Researcher: The target is the probable ribosome maturation protein RlbA from Bacillus subtilis: MANPISIDTEMITLGQFLKLADVIQSGGMAKWFLSEHEVLVNDEPDNRRGRKLYVGDVVEIEGFGSFQVVN

The starting binder is an antibody Fv: VH: QVQLVQSGAEVKKPGSSVKVSCKASGYIFIDADYSWVRQAPGQGLEYLGIIAPFFELTNYNEKFKGRVTITADKSTSTAYMELSSLRSEDTAVYYCARSLSKTRSPTRGTNVWGQGTMVTVSS VL: DVVMTQSPLSLPVTLGQPASISCRSSQSLQDSEGSTSLYWFQQRPGQSPRRLIYKLSNRDSGVPDRFSGSGSGTDFTLKISRVEAEDVGVYYCMQIARSSITFGQGTKLEIK

Predicted starting complex, target first:
Amino acid sequence: MANPISIDTEMITLGQFLKLADVIQSGGMAKWFLSEHEVLVNDEPDNRRGRKLYVGDVVEIEGFGSFQVVN
Amino acid sequence: QVQLVQSGAEVKKPGSSVKVSCKASGYIFIDADYSWVRQAPGQGLEYLGIIAPFFELTNYNEKFKGRVTITADKSTSTAYMELSSLRSEDTAVYYCARSLSKTRSPTRGTNVWGQGTMVTVSS
Amino acid sequence: DVVMTQSPLSLPVTLGQPASISCRSSQSLQDSEGSTSLYWFQQRPGQSPRRLIYKLSNRDSGVPDRFSGSGSGTDFTLKISRVEAEDVGVYYCMQIARSSITFGQGTKLEIK
Repeated sequence: MANPISIDTEMITLGQFLKLADVIQSGGMAKWFLSEHEVLVNDEPDNRRGRKLYVGDVVEIEGFGSFQVVN
Repeated sequence: QVQLVQSGAEVKKPGSSVKVSCKASGYIFIDADYSWVRQAPGQGLEYLGIIAPFFELTNYNEKFKGRVTITADKSTSTAYMELSSLRSEDTAVYYCARSLSKTRSPTRGTNVWGQGTMVTVSS
Repeated sequence: DVVMTQSPLSLPVTLGQPASISCRSSQSLQDSEGSTSLYWFQQRPGQSPRRLIYKLSNRDSGVPDRFSGSGSGTDFTLKISRVEAEDVGVYYCMQIARSSITFGQGTKLEIK
């Protein structure tokens, strides 16, 4: 169901995650993307670029799929 | 002012592909996302997928198992939907619709629809 | 996927009388701003769908005030205070709050 996205670190921010998951082509696009698209983290709305994500967290982008942080 | 104009009706044989175009006008093309929805005769609306042209990002309804491809040409302000390996069950009117912008609602959701493109699949 | 369930599927109504269409979602439709990402569409015979209501209760431009949307949580309602002949058609609820877009099955409104 959710697209697994592996991280090499203990934590990743939502903005960094969008780049890693190929949702955006560069980190600089994160602010723009998040201003125009709704995101849920673990079923709760959260569009903050600096939101911290850990293994097991699920990011849903309205209309554009679901992604899970894995190791 | 704001318009989505689709390509004309098509008659196709099973196993072939169809590509429907959707030309946007009256606003900046990349400021919006574009959805594709179909409606079989006498049936309800069925979502196919979406594209965000600015981010080059797509998402598809799992039901179509890689048969659908949605693209956009920014230089012509045109979105495309291609459906391959056609079956008689794919006979439907295919709509494009402008959707999603979180900022400056009310454009959020599918607020402008194309006129529809009838695709008939018959042997 | 979020399942959207409409009732009734067929709604015969006498001209001038009220009509009410129910839509239920399998999950919450609340967005990051606290709004509800629930939309209503009208499709008149032979036409493309037309958006009536956006974000639960807001009427689109040009939509008569006899149409209203309401609800909370997972239960939503479209009401027509006095049905007119031009209201004949199929009504759909739609959600975009989750990872994909889904529609209800449609409610066919007819004049009896």

How does it sit?

Modeller: The structures and each replacement's effect are computed predictions, not measurements. Numbering is sequential along each chain; binder residues are marked heavy or light, and unmarked ones are the target's.

Heavy Phe54, Phe55 and Leu57 in CDR-H2 cover a hydrophobic patch including Met29, Trp32 and Phe33. Heavy Asp33, Ile50 and Ala52 gather around Phe64. CDR-H3 and the light chain face acidic surface, where heavy Arg108 pairs with Glu38 and Glu62, and light Arg98 with Asp43 and Glu60.

Researcher: Is binding increased, decreased or unchanged by light I96N?

Modeller: Predicted to be about unchanged. The isoleucine in CDR-L3 only grazes Glu62, whereas asparagine hydrogen-bonds to it. Heavy Arg108 loses its salt bridge to Glu62, perhaps cancelling the gain. The start remains the running best.

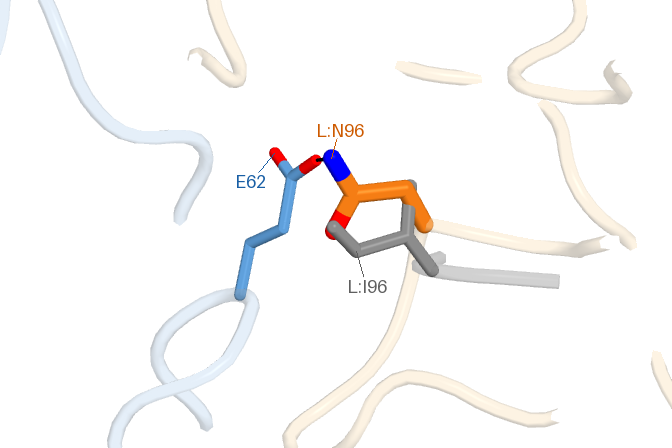
Light I96N beside Glu62, with the old side chain gray, the new one orange and target residues blue. Here and below, any dashes link polar atoms that lie close in one sampled model; only those that persist from model to model count as bonds in the text.

Researcher: What's heavy T103Y likely to do to binding?

Modeller: Likely nothing, so it is not kept. The threonine in CDR-H3 rests on Ser35; tyrosine lies against Glu38 and Pro45 in a shifted pose, apparently an even trade.

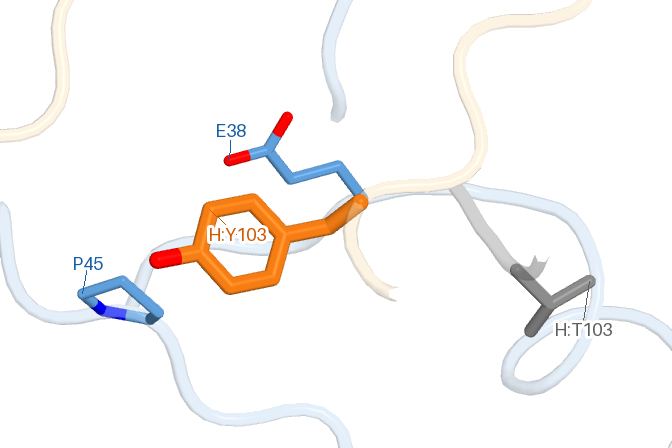
Heavy T103Y with Glu38 and Pro45, the old binder overlaid on the new pose.

Researcher: Does the heavy F55S variant enhance binding?

Modeller: No, predicted binding is essentially unaltered. Serine gives up the ring's contacts with Met29, Trp32, Phe33 and His37 but hydrogen-bonds to Val23's backbone. The pose shifts and heavy Phe54 reaches Phe33, which may compensate. Phenylalanine stays.

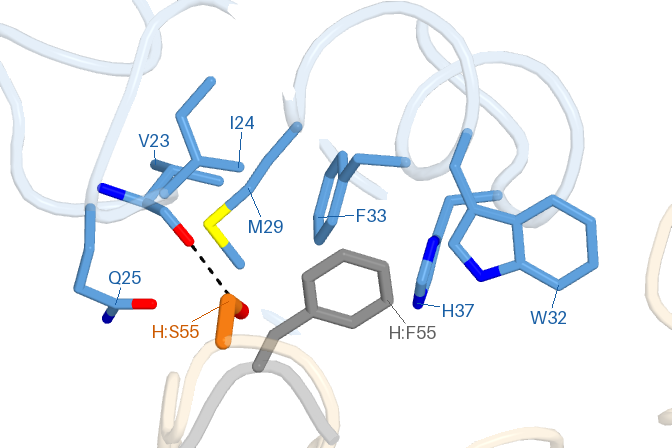
Heavy F55S with Val23, Ile24, Gln25, Met29, Trp32, Phe33 and His37.

Researcher: Can you tell me whether heavy I50F damages the interface?

Modeller: Yes, predicted binding suffers greatly. Isoleucine sits against Phe64, and with phenylalanine no reliable pose emerges. The larger ring plausibly lacks room, and isoleucine stays.

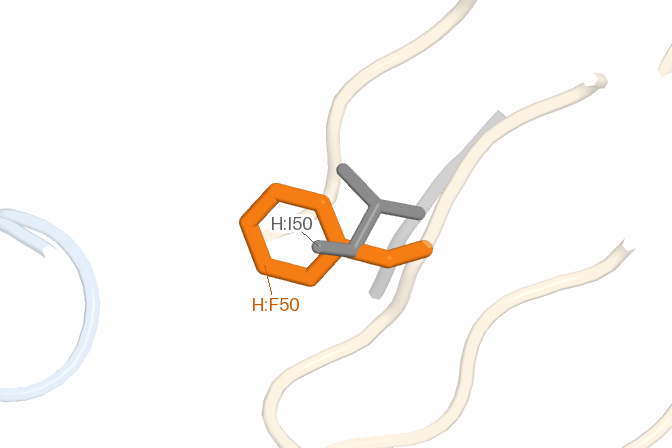
Heavy I50F, the old binder overlaid on the new pose.

Researcher: How would you classify the effect of heavy E56L?

Modeller: Predicted binding is probably decreased, so it is dropped. Leucine packs against Gln25, which the glutamate in CDR-H2 only brushes. However, heavy Phe54 leaves Trp32 and heavy Arg108 loses its bridge to Glu62, possibly outweighing that.

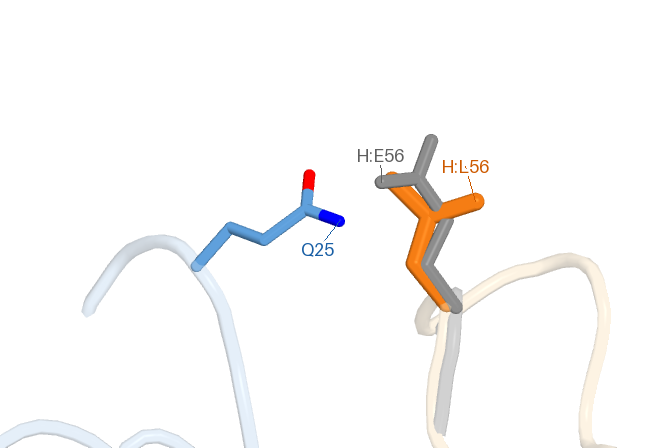
Heavy E56L beside Gln25.

Researcher: What's heavy D33Y likely to do?

Modeller: It is expected to diminish binding. Tyrosine preserves this CDR-H1 position's hydrogen bond to His37 and contact with Phe64, and adds packing on His37. Heavy Phe55 loses Ile24, though, so the bulk may disturb its neighbours. Aspartate stays.

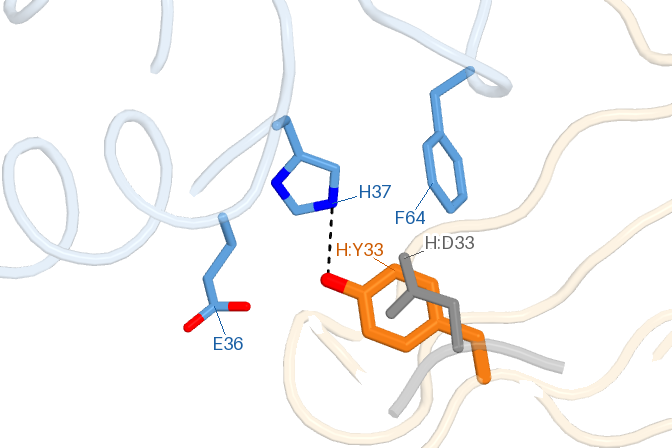
Heavy D33Y with Glu36, His37 and Phe64.

Researcher: Does heavy R108K/light S99G enhance binding?

Modeller: Yes, predicted binding improves greatly, making this the running best. The lysine pairs with Glu36, where arginine paired with Glu38 and Glu62. The glycine gives up serine's backbone hydrogen bonds to Phe64 and Gly65. Meanwhile, heavy Arg104 settles on Ser35 and Glu36, and light Asp31 on Leu40. The loops may be seating better, but this variant cannot separate the two replacements.

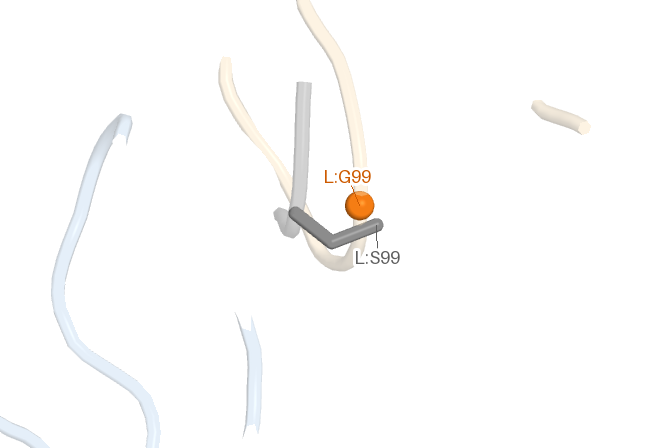
Light S99G, the old binder overlaid on the new pose.

Researcher: Would heavy D33M/F54Y damage that interface?

Modeller: Yes, modelled binding suffers severely, and neither is kept. The aspartate bonds to His37 and the phenylalanine covers Met29 and Trp32; the variant has no dependable pose. Losing that hydrogen bond or crowding the patch could be responsible.

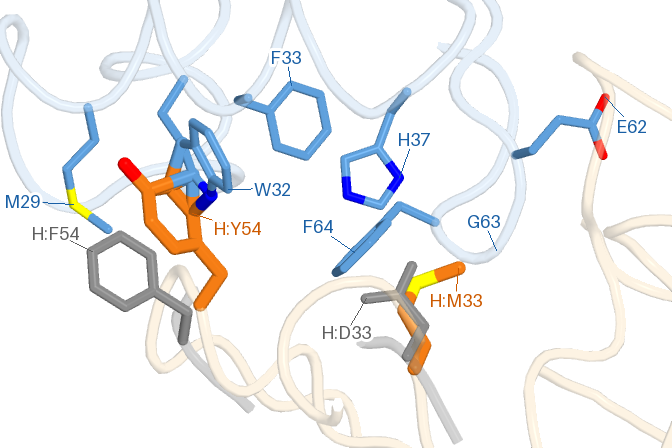
Heavy D33M/F54Y with Met29, Trp32, Phe33, His37 and Phe64.

Researcher: Does heavy R104T leave binding increased, decreased or unchanged?

Modeller: About unchanged in the prediction, so arginine stays. It lies along Ser35 through Glu38 and hydrogen-bonds to Leu34, Glu36 and Asn47, while threonine makes no lasting contact. The contacts don't explain why this costs so little.

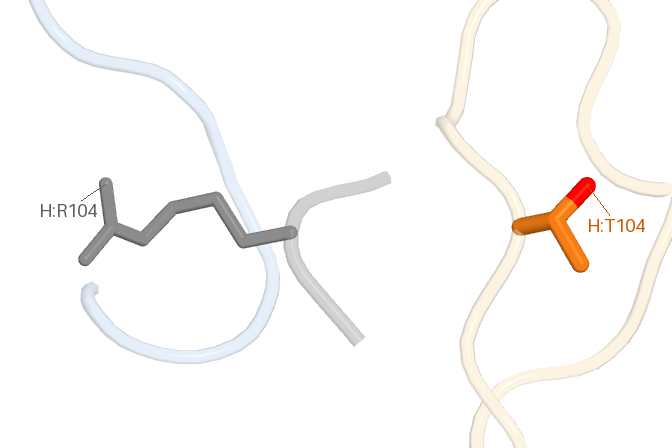
Heavy R104T, the old binder overlaid on the new pose.

Researcher: What's heavy F54A likely to do to binding?

Modeller: It is predicted to enhance it, and joins the running best. Alanine still touches Trp32 but releases Met29. A small side chain may fit more comfortably against this helix, though no new contact accounts for the gain.

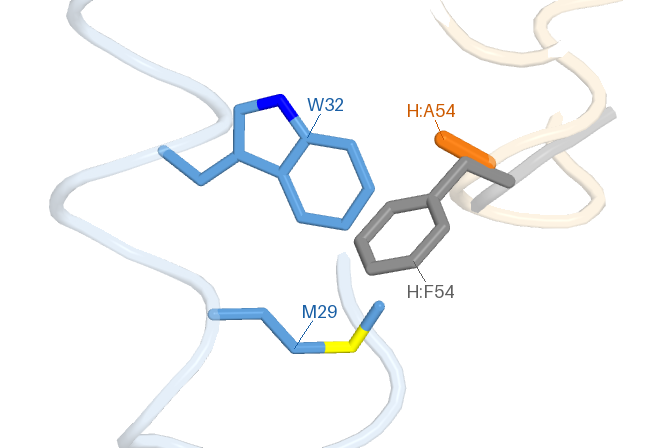
Heavy F54A with Met29 and Trp32.

Researcher: Does the light I96T variant enhance binding?

Modeller: No, computed binding is much the same, and isoleucine stays. Both residues contact Glu62, and threonine adds a hydrogen bond. As with asparagine, that brings no clear benefit, perhaps because it merely replaces bonds to water.

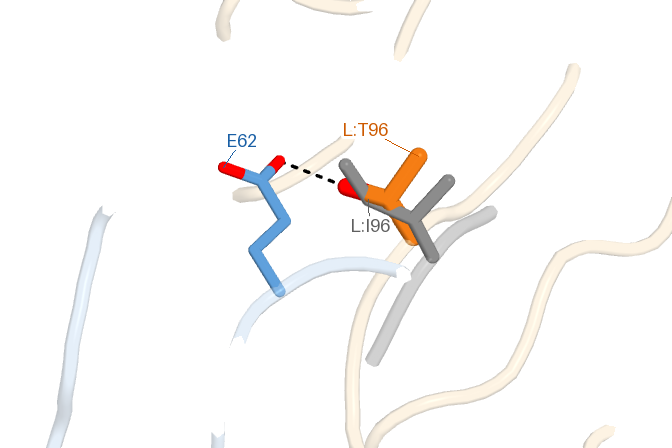
Light I96T beside Glu62.

Researcher: Can you tell whether heavy D31F/light E33R harms the interface?

Modeller: Binding is expected to hold, without improving, so neither is kept. Phenylalanine rests on Trp32, which aspartate scarcely reaches, and arginine turns a like-charge encounter with Glu44 into a salt bridge. Heavy Arg104 loses packing on Ser35 and Glu36, possibly offsetting both.

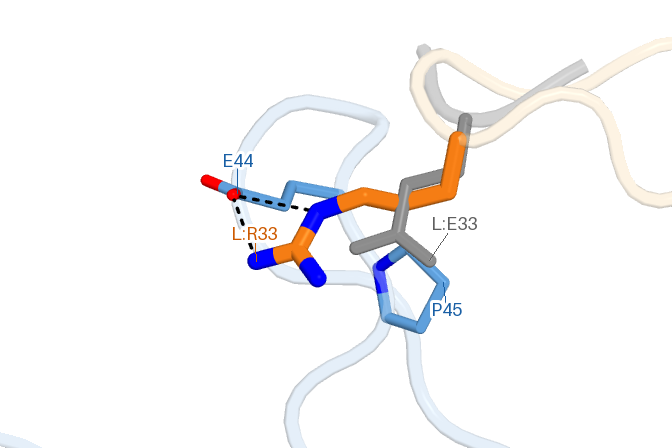
Light E33R with Glu44 and Pro45.

Researcher: How would you classify light E33S?

Modeller: Predicted binding is slightly increased, and this becomes the running best. Serine keeps the CDR-L1 contact with Pro45 while removing a negative charge near Glu44, and light Asp31 gains contact with Asp43. Reduced repulsion may help, although the preceding pair also removes that charge without a net gain.

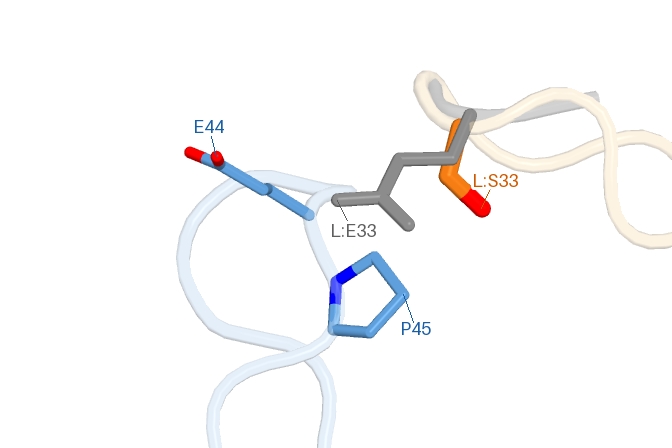
Light E33S with Glu44 and Pro45.

Researcher: What's light S32R likely to do?

Modeller: Likely enhance predicted binding a little, so it is carried forward. Serine's contacts are confined to Asp43. Arginine keeps the backbone pairing there, hydrogen-bonds to Asn42's backbone and lies against Glu44. A long, positive side chain plausibly suits this acidic loop.

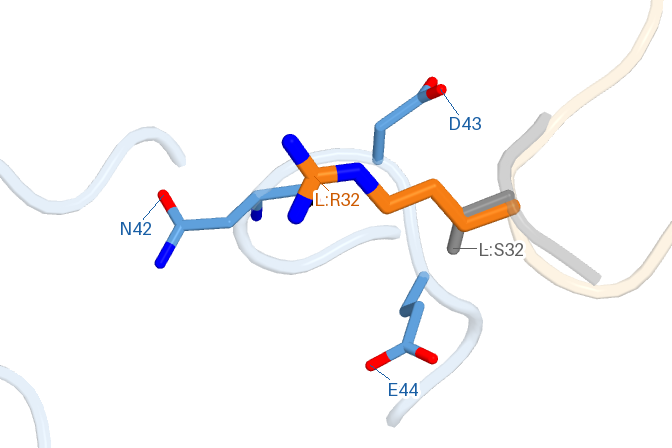
Light S32R with Asn42, Asp43 and Glu44.

Researcher: Does heavy I51V enhance binding?

Modeller: No, modelled binding hardly moves, and isoleucine stays. Either residue only skims Phe64, so trimming this CDR-H2 side chain probably matters little. Salt bridges elsewhere are both gained and lost.

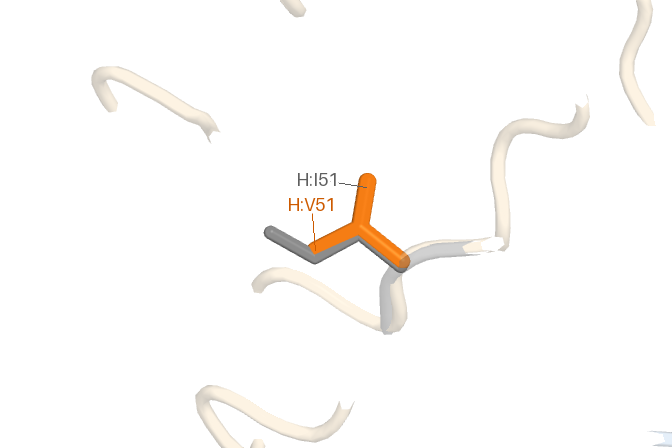
Close-up of heavy I51V.

Researcher: Would heavy R104F/light R32S damage the interface?

Modeller: Yes, predicted binding suffers slightly, so both arginines stay. Phenylalanine merely grazes Glu38, abandoning the contacts from Leu34 to His37, and serine withdraws from Asn42 and Glu44. Undoing light S32R could explain the whole small loss.

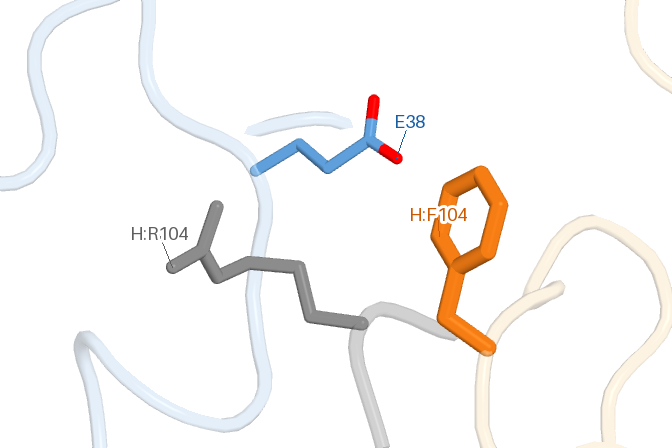
Heavy R104F with Glu38, the old binder overlaid on the new pose.

Researcher: Is binding increased, decreased or unchanged with light R32S/G99S?

Modeller: Predicted to be decreased, so the running best stands. Light Ser32 again lacks the reach to Asn42 and Glu44. Light position 99 hardly meets the target with either residue, but neighbouring light Arg98 loses its bridge to Asp43. Since light position 32 alone has only a slight effect, the glycine probably matters too, perhaps through loop flexibility.

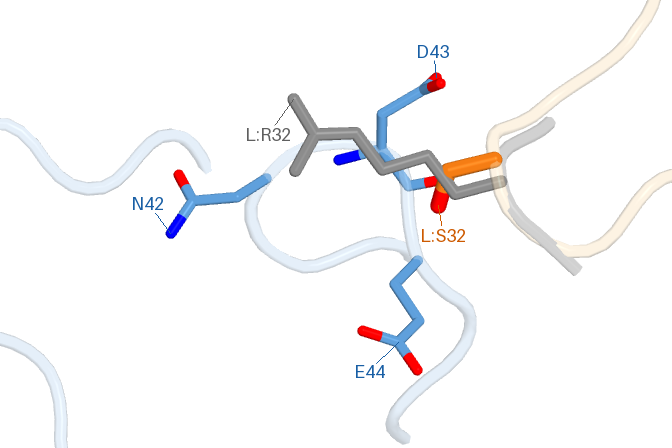
Light R32S with Asn42, Asp43 and Glu44.

Researcher: Which design is best overall?

Modeller: The one carrying heavy F54A/R108K and light S32R/E33S/S99G. It is predicted to bind far better than the start, with a confidently modelled interface. Its sequence is: VH: QVQLVQSGAEVKKPGSSVKVSCKASGYIFIDADYSWVRQAPGQGLEYLGIIAPAFELTNYNEKFKGRVTITADKSTSTAYMELSSLRSEDTAVYYCARSLSKTRSPTKGTNVWGQGTMVTVSS VL: DVVMTQSPLSLPVTLGQPASISCRSSQSLQDRSGSTSLYWFQQRPGQSPRRLIYKLSNRDSGVPDRFSGSGSGTDFTLKISRVEAEDVGVYYCMQIARGSITFGQGTKLEIK

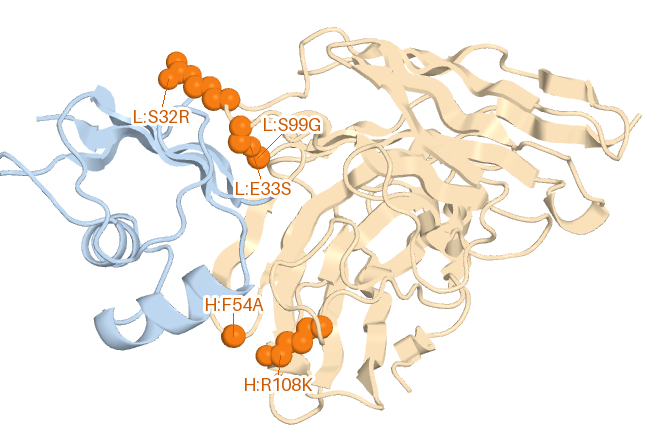
The final complex, with the target pale blue, the binder pale orange and side chains differing from the start as orange spheres.

Researcher: What does this target want from a binder?

Modeller: The predictions favor hydrophobic contact without excess bulk: heavy Ile50, Ala52 and Leu57 around Phe64, heavy Asp33 bonding to His37, and alanine at heavy 54. Heavy Phe55 covers the neighbouring patch, though serine is tolerated while heavy Phe54 is present.

Along the acidic surface, they favor arginine at light 32, neutral serine at light 33, and heavy Lys108 together with light Gly99. Light Lys55 supplies salt bridges to Glu38 and Glu62, and light Arg98 to Asp43 and Glu60. Heavy Arg104 makes broad contact yet appears replaceable.

They argue against aromatic rings at heavy 33 and 50, probably against leucine at heavy 56, and against assuming that an added hydrogen bond or salt bridge makes a better binder.